# Nanobody swaps against a Sulfolobaceae Rieske domain protein

Target, a Rieske domain-containing protein from Sulfolobaceae: MAPVKKVKLCNISDVNEGDIKGFRIENRSLIVIKVKNKIYVYDALCTHRNCNLARMGILKDNKIVCTCHESEFDIETGKPVNGLARKPLTKYEFVIEDNTISVIIP

Starting nanobody, numbered sequentially rather than by an antibody scheme: EVKLVESGGGLVQPGGSLRLSCAASGSLSIFSVVGWYRQTPGKQRDLVADISRSGSTAYGDSVKGRFTISRDNTKNTVYLQMNSLKPEDTAVYYCYGVTRRGQIYWGQGTQVTVSS

Co-folded model of the target and the binder:
């Protein structure tokens, strides 16, 4: 049985609407994104050349834009929609319990 | 689908009190946290207060000691008691809730105006 871990990242209020907040846990770099109606958790590394979206990413027009080479990803699915990236961002499962966002790591 | 409907806003003099209510069309139990944000024109929404399913509360710095959040799970209603109101409390107050899976629900907003 592979252990499933629940790792606390932050409180909901620690992430501002329209911002990308970065986290480093267990050799993983993650981002939390809060838009008006939903919270998302993705791998922080842009799939083109591993640029860190916590530092080099912005949210624009319902897209995550990597400013290193201007790859664009759909916020809801993580799929590339413009630019040089060919693979989607890895989406992480998460739960919100009380006001805490926790990621689920297989 | 759950709807959130605010009531209790209005005009009040400085130093006065208001009680806001937020009625959910379904069970509050779907939310890990419920509460209130407020917004003035041209600014981002600011946290006023929230209360988690376990009963933990948080307040914005400018309202601590003056506002009290509570919930009634049998009525699926969240309350915000606002005392010692000041002109800077003038805003649209939005009820909100966040589910276990990260979905965020907003009410339509209720205007609170604190003016002489």
């Amino acid at each position: 049985m592979a252990p499933v871990k629940k790792v606390k990242l932050c409180n909901i209020s620690d992430v501002n609407e329209g911002d990308i907040k970065g986290f480093r846990i267990e050799n993983r770099s993650l981002i939390v994104i809060k838009v008006k109606n939903k919270i998302y958790v993705y791998d922080a590394l842009c799939t083109h050349r591993n640029c860190n979206l916590a530092r080099m990413g912005i949210l624009k027009d319902n897209k995550i834009v990597c400013t290193c080479h201007e790859s664009e990803f759909d916020i809801e699915t993580g799929k590339p929609v413009n630019g040089l990236a060919r693979k989607p961002l890895t989406k992480y499962e998460f739960v919100i319990e009380d006001n805490t966002i926790s990621v689920i790591i297989p | 689908e759950v709807k959130l409907v605010e009531s209790g806003g209005g005009l009040v003099q400085p130093g006065g009190s208001l009680r806001l209510s937020c009625a959910a069309s379904g069970s509050l139990s779907i939310f890990s946290v419920v509460g209130w944000y407020r917004q003035t024109p041209g600014k981002q929404r600011d946290l006023v207060a929230d209360i988690s399913r376990s009963g933990s509360t948080a307040y914005g710095d400018s309202v601590k000691g003056r506002f009290t959040i509570s919930r009634d799970n049998t009525k699926n209603t969240v309350y915000l008691q606002m005392n010692s109101l000041k002109p800077e409390d003038t805003a649209v107050y939005y009820c909100y809730g966040v589910t276990r899976r990260g979905q965020i629900y907003w009410g339509q907003g209720t205007q609170v105006t604190v003016s002489s």

All structures and binding effects here were computed, and none was measured.

## CDR1 and the CDR3 contacts

The first design was S32T/R53H/V98D/I104V. In the starting nanobody, the initial reference, S32 hydrogen-bonded to the backbone of target I96, R53 grazed target D98, and V98 packed against target I12. I104 lay against target K34, N37, K38 and I39.

The predicted interaction suffered badly, and no reliable pose emerged. Putting a carboxylate beside the target's hydrophobic I12 was a plausible cause, as was shortening I104.

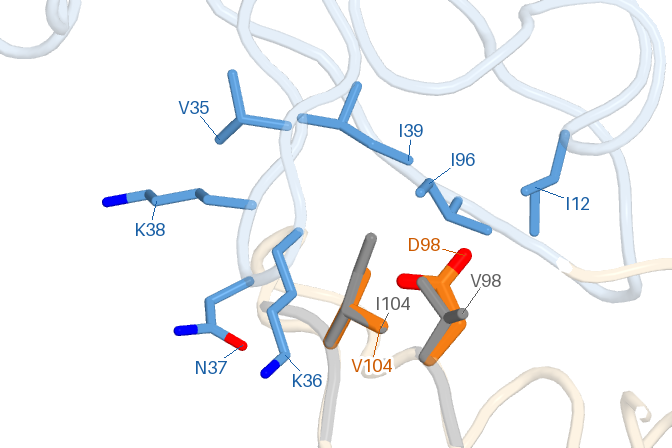
I104V and V98D overlaid on the reference pose near target I12, K38 and I39, with old side chains gray, new ones orange and target residues blue. Dashes in these pictures mark polar contacts in a single prediction; the discussion ignores those that don't recur across predictions.

S32H/V98Q/I104M revisited the binder's contacts with target I96, I12 and the K34 to I39 stretch, respectively. The verdict was a probable severe impairment, with the binding geometry unresolved. Glutamine may have been too polar for that hydrophobic spot, and methionine may have lacked isoleucine's compact, branched fit.

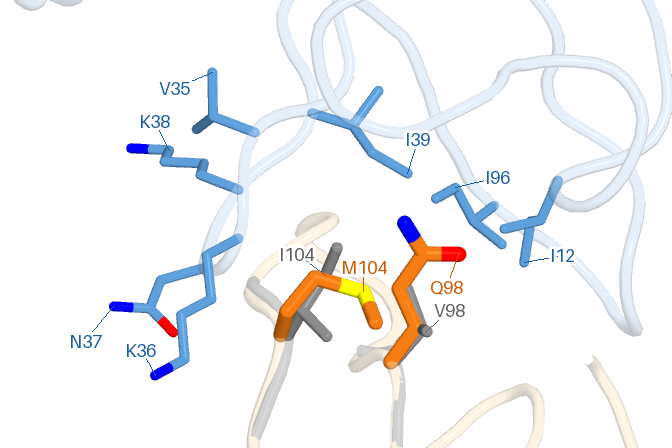
I104M and V98Q overlaid on the reference pose near target I12, K38 and I39.

Next came S52M/S54P/R100Y/G102Y. Both serines hydrogen-bonded to target D98. R100 packed on target V95, salt-bridged to E97 and paired backbones with I96, while G102 paired backbones with target I39.

The change seemed to hurt predicted binding greatly, leaving no trustworthy pose. It removed both hydroxyls and the positive charge facing the target's acidic residues, and tyrosine may have crowded the backbone pairing at 102.

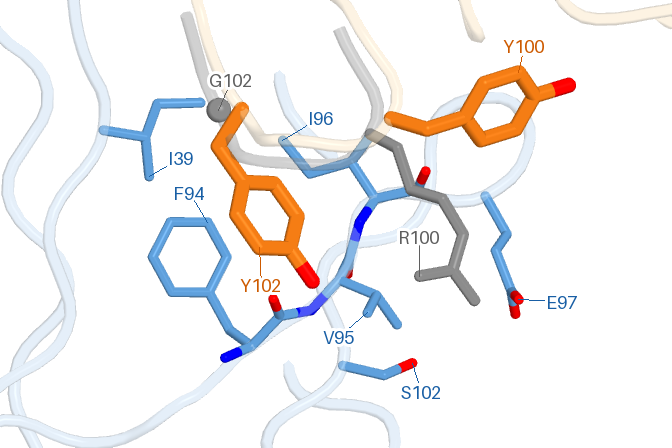
G102Y and R100Y overlaid on the reference pose near target I39, V95, I96 and E97.

In S32A/V33N/R101I/Q103T, two of the replaced residues, S32 and Q103, had hydrogen-bonded to the target backbone, at I96 and N37 respectively. V33 had only brushed target I12 and D98, and R101 target E93 and F94.

Incorporating these swaps boosted predicted affinity, and this design became the reference. N33 packed against target I12 and N99 and hydrogen-bonded to N99's side chain and backbone. I101 made a backbone hydrogen bond to target K38, and L47 now reached target S13. A32 still packed on target I96, T103 made little contact, and V98 shifted from target I12 to I96. The new contacts apparently outweighed the lost hydrogen bonds, though no single swap could be credited.

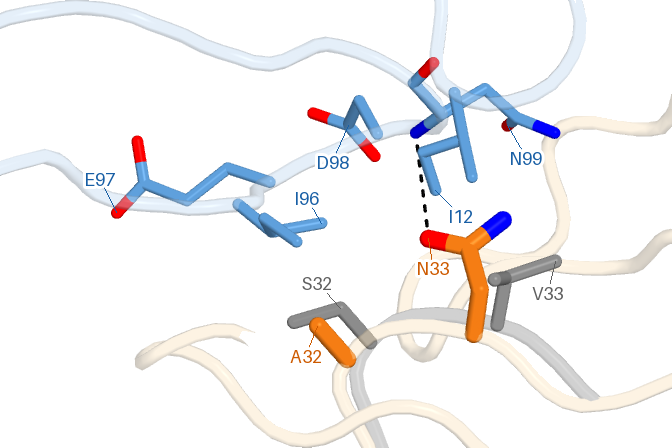
V33N and S32A beside target I12, I96, D98 and N99.

N33V/V98L/I101R/T103Q reversed three of those swaps and enlarged V98. It replaced the residues bonding to target N99 and K38, the valine on target I96, and the loosely engaged T103.

With these swaps present, the binder's modelled hold loosened sharply. Q103 regained its bond to target N37, and L98 reached target I12, I39 and I96. However, V33 and R101 made only glancing contact, L47 left target S13, and I104 left target I39. Leucine may have displaced I104, so more packing at one position need not mean a better interface.

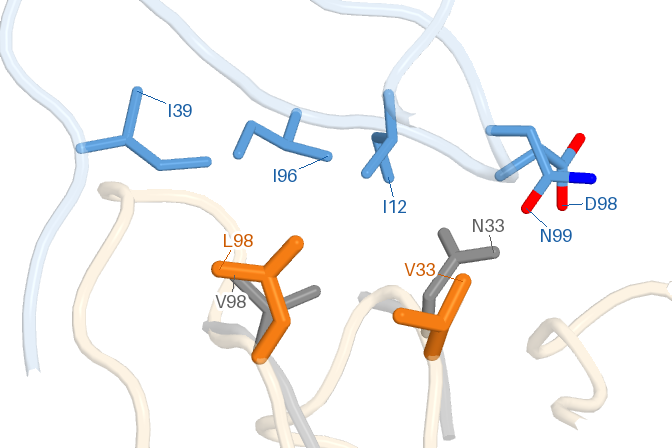
N33V and V98L beside target I12, I39, I96 and N99.

A32S/S56D/V98I/I101K changed two residues packed on target I96 (A32 and V98), one skimming target D98 and N99 (S56), and the one bonded to target K38 (I101).

The computed interaction suffered heavily. S32 recovered its hydrogen bond and I98 stayed on target I96, but K101 lost the bond to target K38. D56 sat near target D98 and R100 near target K6, both like-charge pairings that probably cost something. L47 and I104 again lost target S13 and I39.

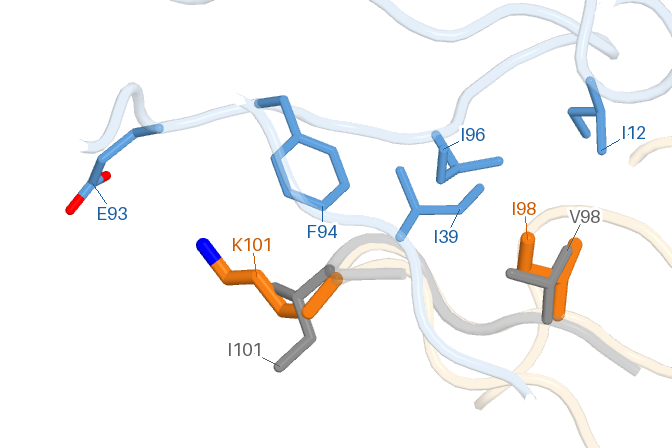
V98I and I101K beside target I12, I39, F94 and I96.

## The target's K34 to I39 stretch

S54G/I101W/T103S/I104E altered the hydrogen bonds from S54 to target D98 and from I101 to target K38, along with the marginal T103 and the broad packing of I104.

The prediction was a large impairment. E104 formed a salt bridge with target K34 and kept the backbone bond to N37, but no longer packed on target K38 or I39. W106 lost its hold on target K36, G54 had no steady partner, and W101 and S103 hardly engaged. One salt bridge apparently could not pay for all that.

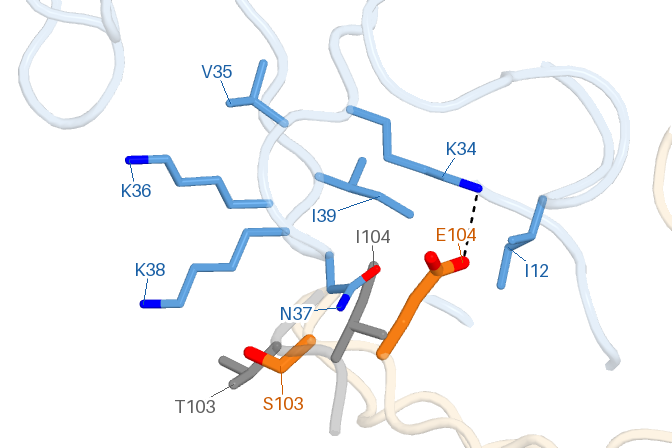
I104E and T103S beside target K34, K36, N37, K38 and I39.

S54N/A58Y/G102F replaced the serine bonded to target D98, an alanine just reaching target N99, and the glycine paired with target I39. The change seemed to hurt a great deal in the model, which could not place the binder with confidence. As with tyrosine earlier, a ring at 102 may have kept the backbones apart.

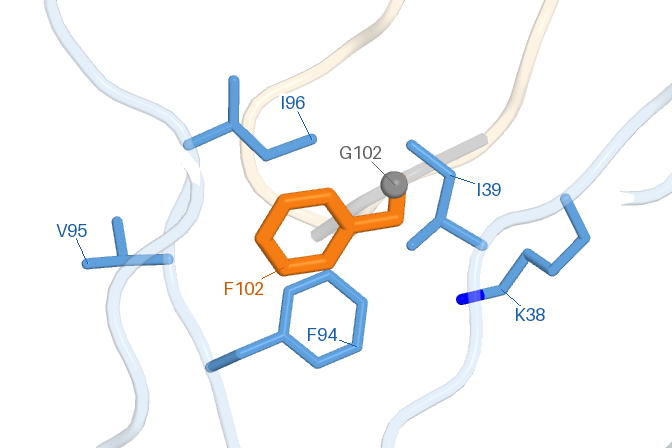
G102F overlaid on the reference pose near target K38, I39 and F94.

## Around target E97, D98 and N99

In N33F/D50A/S56T/R100I, the swaps fell on N33's bonds to target N99, R100's salt bridge to target E97, and two peripheral residues near target N99. Incorporating them reduced predicted affinity steeply and gave no dependable pose. Neither phenylalanine nor isoleucine could supply those polar side-chain contacts, a possible explanation.

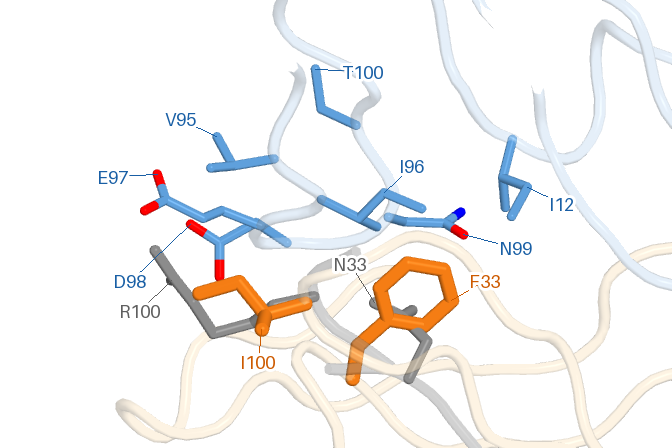
N33F and R100I beside target I12, V95, E97 and N99.

N33A/S52F/I104D changed the residues touching target I12 and N99, target D98, and the target's K34 to I39 stretch, respectively. With these present, the predicted hold weakened drastically and the pose was uncertain. Aspartate, like glutamate before it, probably could not replace the hydrophobic packing of I104, and alanine offered little surface at 33.

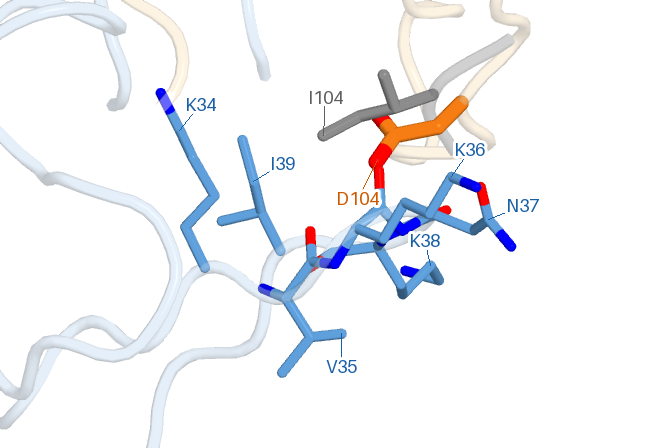
I104D overlaid on the reference pose near target K34, N37, K38 and I39.

D50H/S52Y/T57S involved only one well-engaged residue, S52, which packed and hydrogen-bonded against target D98. D50 and T57 lightly touched target N99, and D50 also target I12.

The modelled interaction suffered severely, with no settled pose. A tyrosine too large for the space beside target D98 was the natural suspect, though it was not tested alone.

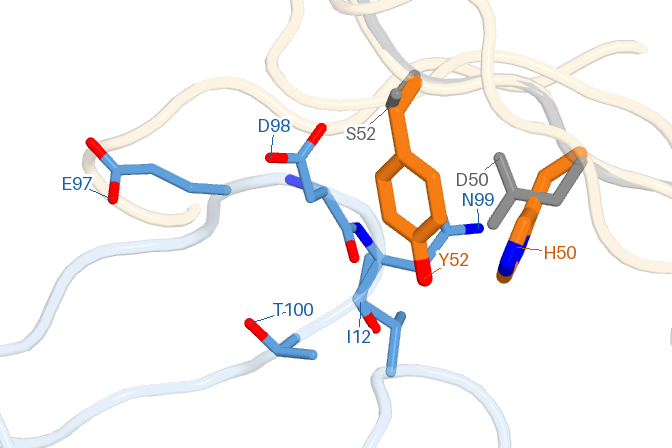
S52Y and D50H overlaid on the reference pose near target I12, D98 and N99.

N33R/S52T/S56P/G102K replaced the hydrogen-bonding partners of target N99, D98 and I39, plus the peripheral S56. The result was a probable major impairment, without a credible pose. Longer side chains at 33 and 102 may have crowded the interface, and even threonine's extra methyl may have been unwelcome at 52.

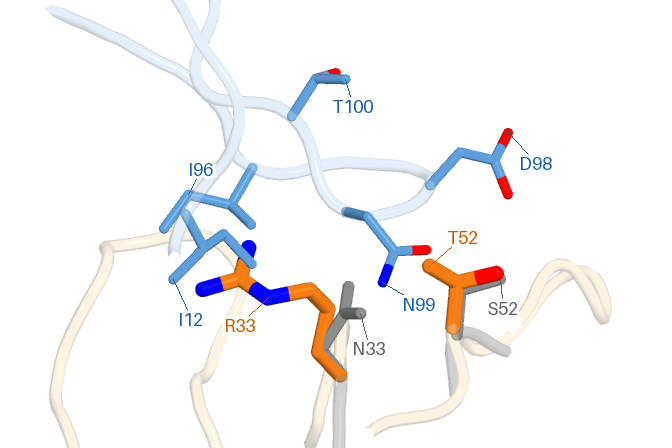
N33R and S52T overlaid on the reference pose near target I12, D98 and N99.

S52Y/S56N/R100V changed S52 and S56, both near target D98, and R100, which lay across target V95 and E97. The change seemed to hurt computed binding badly, and the binder's placement was unreliable. It combined two earlier suspects: bulk at 52 and loss of the salt bridge to target E97.

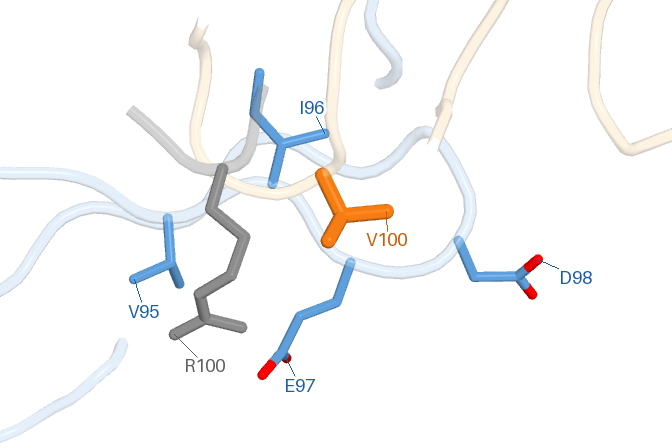
R100V beside target V95, I96, E97 and D98.

N33P/S52G/I101D replaced the side chains hydrogen-bonded to target N99 and D98, and the isoleucine whose backbone bonded to target K38.

Incorporating these swaps raised predicted affinity, making this the new reference. P33 packed against target I12, D98 and N99, and D101 kept the backbone bond to target K38. G52 scarcely touched the target, but the backbones of R53 and S54 now hydrogen-bonded to target D98, and A32 gained packing on target E97 as R100 lost it. Removing the side chain at 52 may have let CDR2 settle closer. The side-chain hydrogen bonds of N33 and S52 were evidently dispensable in this combination.

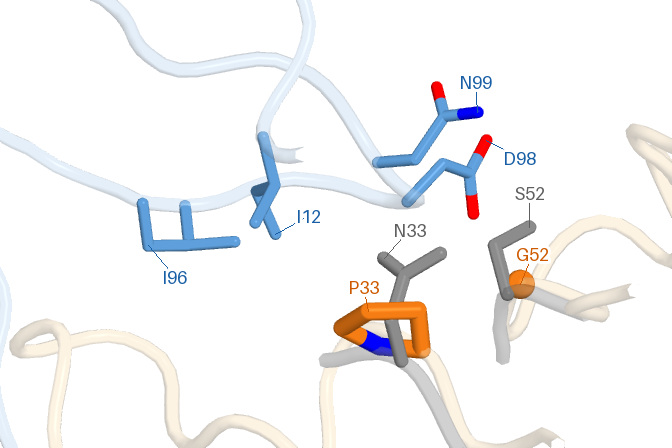
N33P and S52G beside target I12, I96, D98 and N99.

## CDR3 along target I39 and I96

R53K/V98W/R100W changed R53, bonded through its backbone to target D98; V98, now packed on both target I12 and I96; and R100, still salt-bridged to target E97. With these present, the predicted hold loosened greatly and no clear pose remained. Tryptophan was probably too large at 98 and could not form the salt bridge at 100.

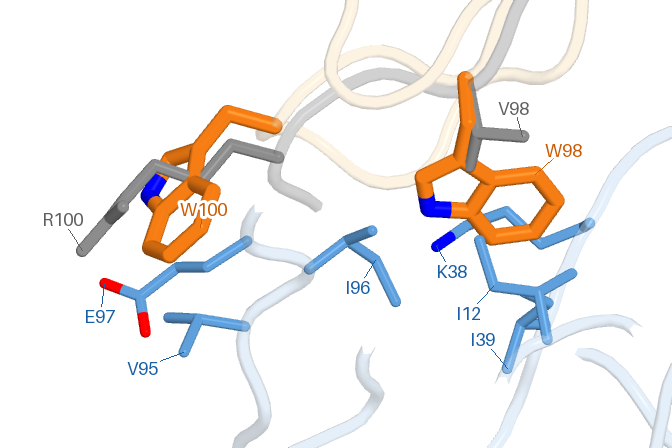
V98W and R100W overlaid on the reference pose near target I12, V95, I96 and E97.

R53Y/R100K/G102A/I104V changed the same two arginines, along with G102 and I104, which both contacted target I39. The predicted interaction suffered greatly, again without a reliable pose. The three CDR3 swaps were conservative, which hinted at a tight fit there, but R53Y could also have been responsible, and the contacts did not settle it.

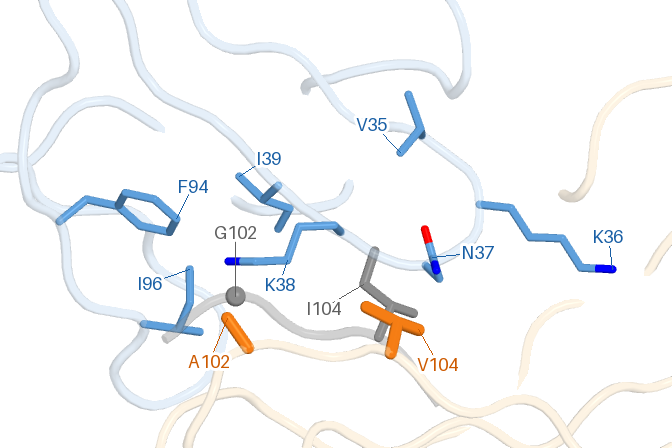
I104V and G102A overlaid on the reference pose near target N37, K38 and I39.

## What this target wants

The best design overall was the N33P/S52G/I101D reference, which differed from the start by S32A/V33P/S52G/R101D/Q103T. It had a confidently modelled interface and better predicted binding than the starting nanobody.

Final sequence: EVKLVESGGGLVQPGGSLRLSCAASGSLSIFAPVGWYRQTPGKQRDLVADIGRSGSTAYGDSVKGRFTISRDNTKNTVYLQMNSLKPEDTAVYYCYGVTRDGTIYWGQGTQVTVSS

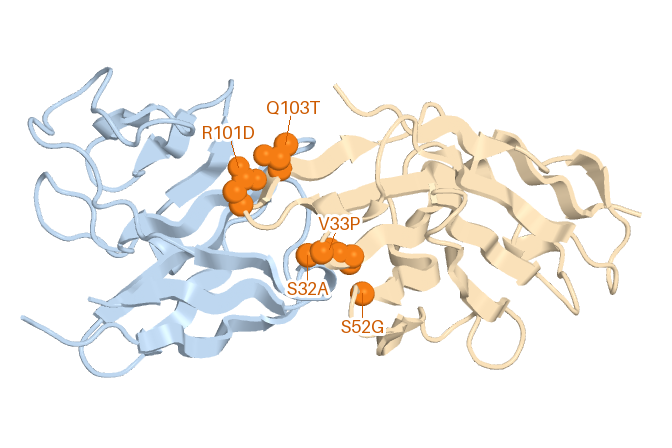
The whole final complex, with the target pale blue, the binder pale orange and side chains that differ from the start as orange spheres.

The predictions favored keeping CDR3's backbone bonds to target I96, K38, I39 and N37. Along that loop they favored a compact valine at 98 against target I12 and I96, arginine at 100 for target E97, glycine at 102, and isoleucine at 104 across the target's K34 to I39 stretch. Isoleucine and aspartate both appeared at 101 in improved designs, consistent with a backbone contact. In the framework, W106 held target K36, L47 packed on target S13, and Q44 bonded to the backbone of target E17.

Around target D98 and N99, the predictions favored a close fit from small residues: alanine at 32, proline or asparagine at 33, glycine or serine at 52, and serine at 54 to hydrogen-bond with target D98.

They disfavored bulk at 33, 52 and 102, polar or larger residues at 98, acids at 104 or at 56 beside target D98, and replacing R100. Every design carried several swaps, so these preferences remain inferences from combinations.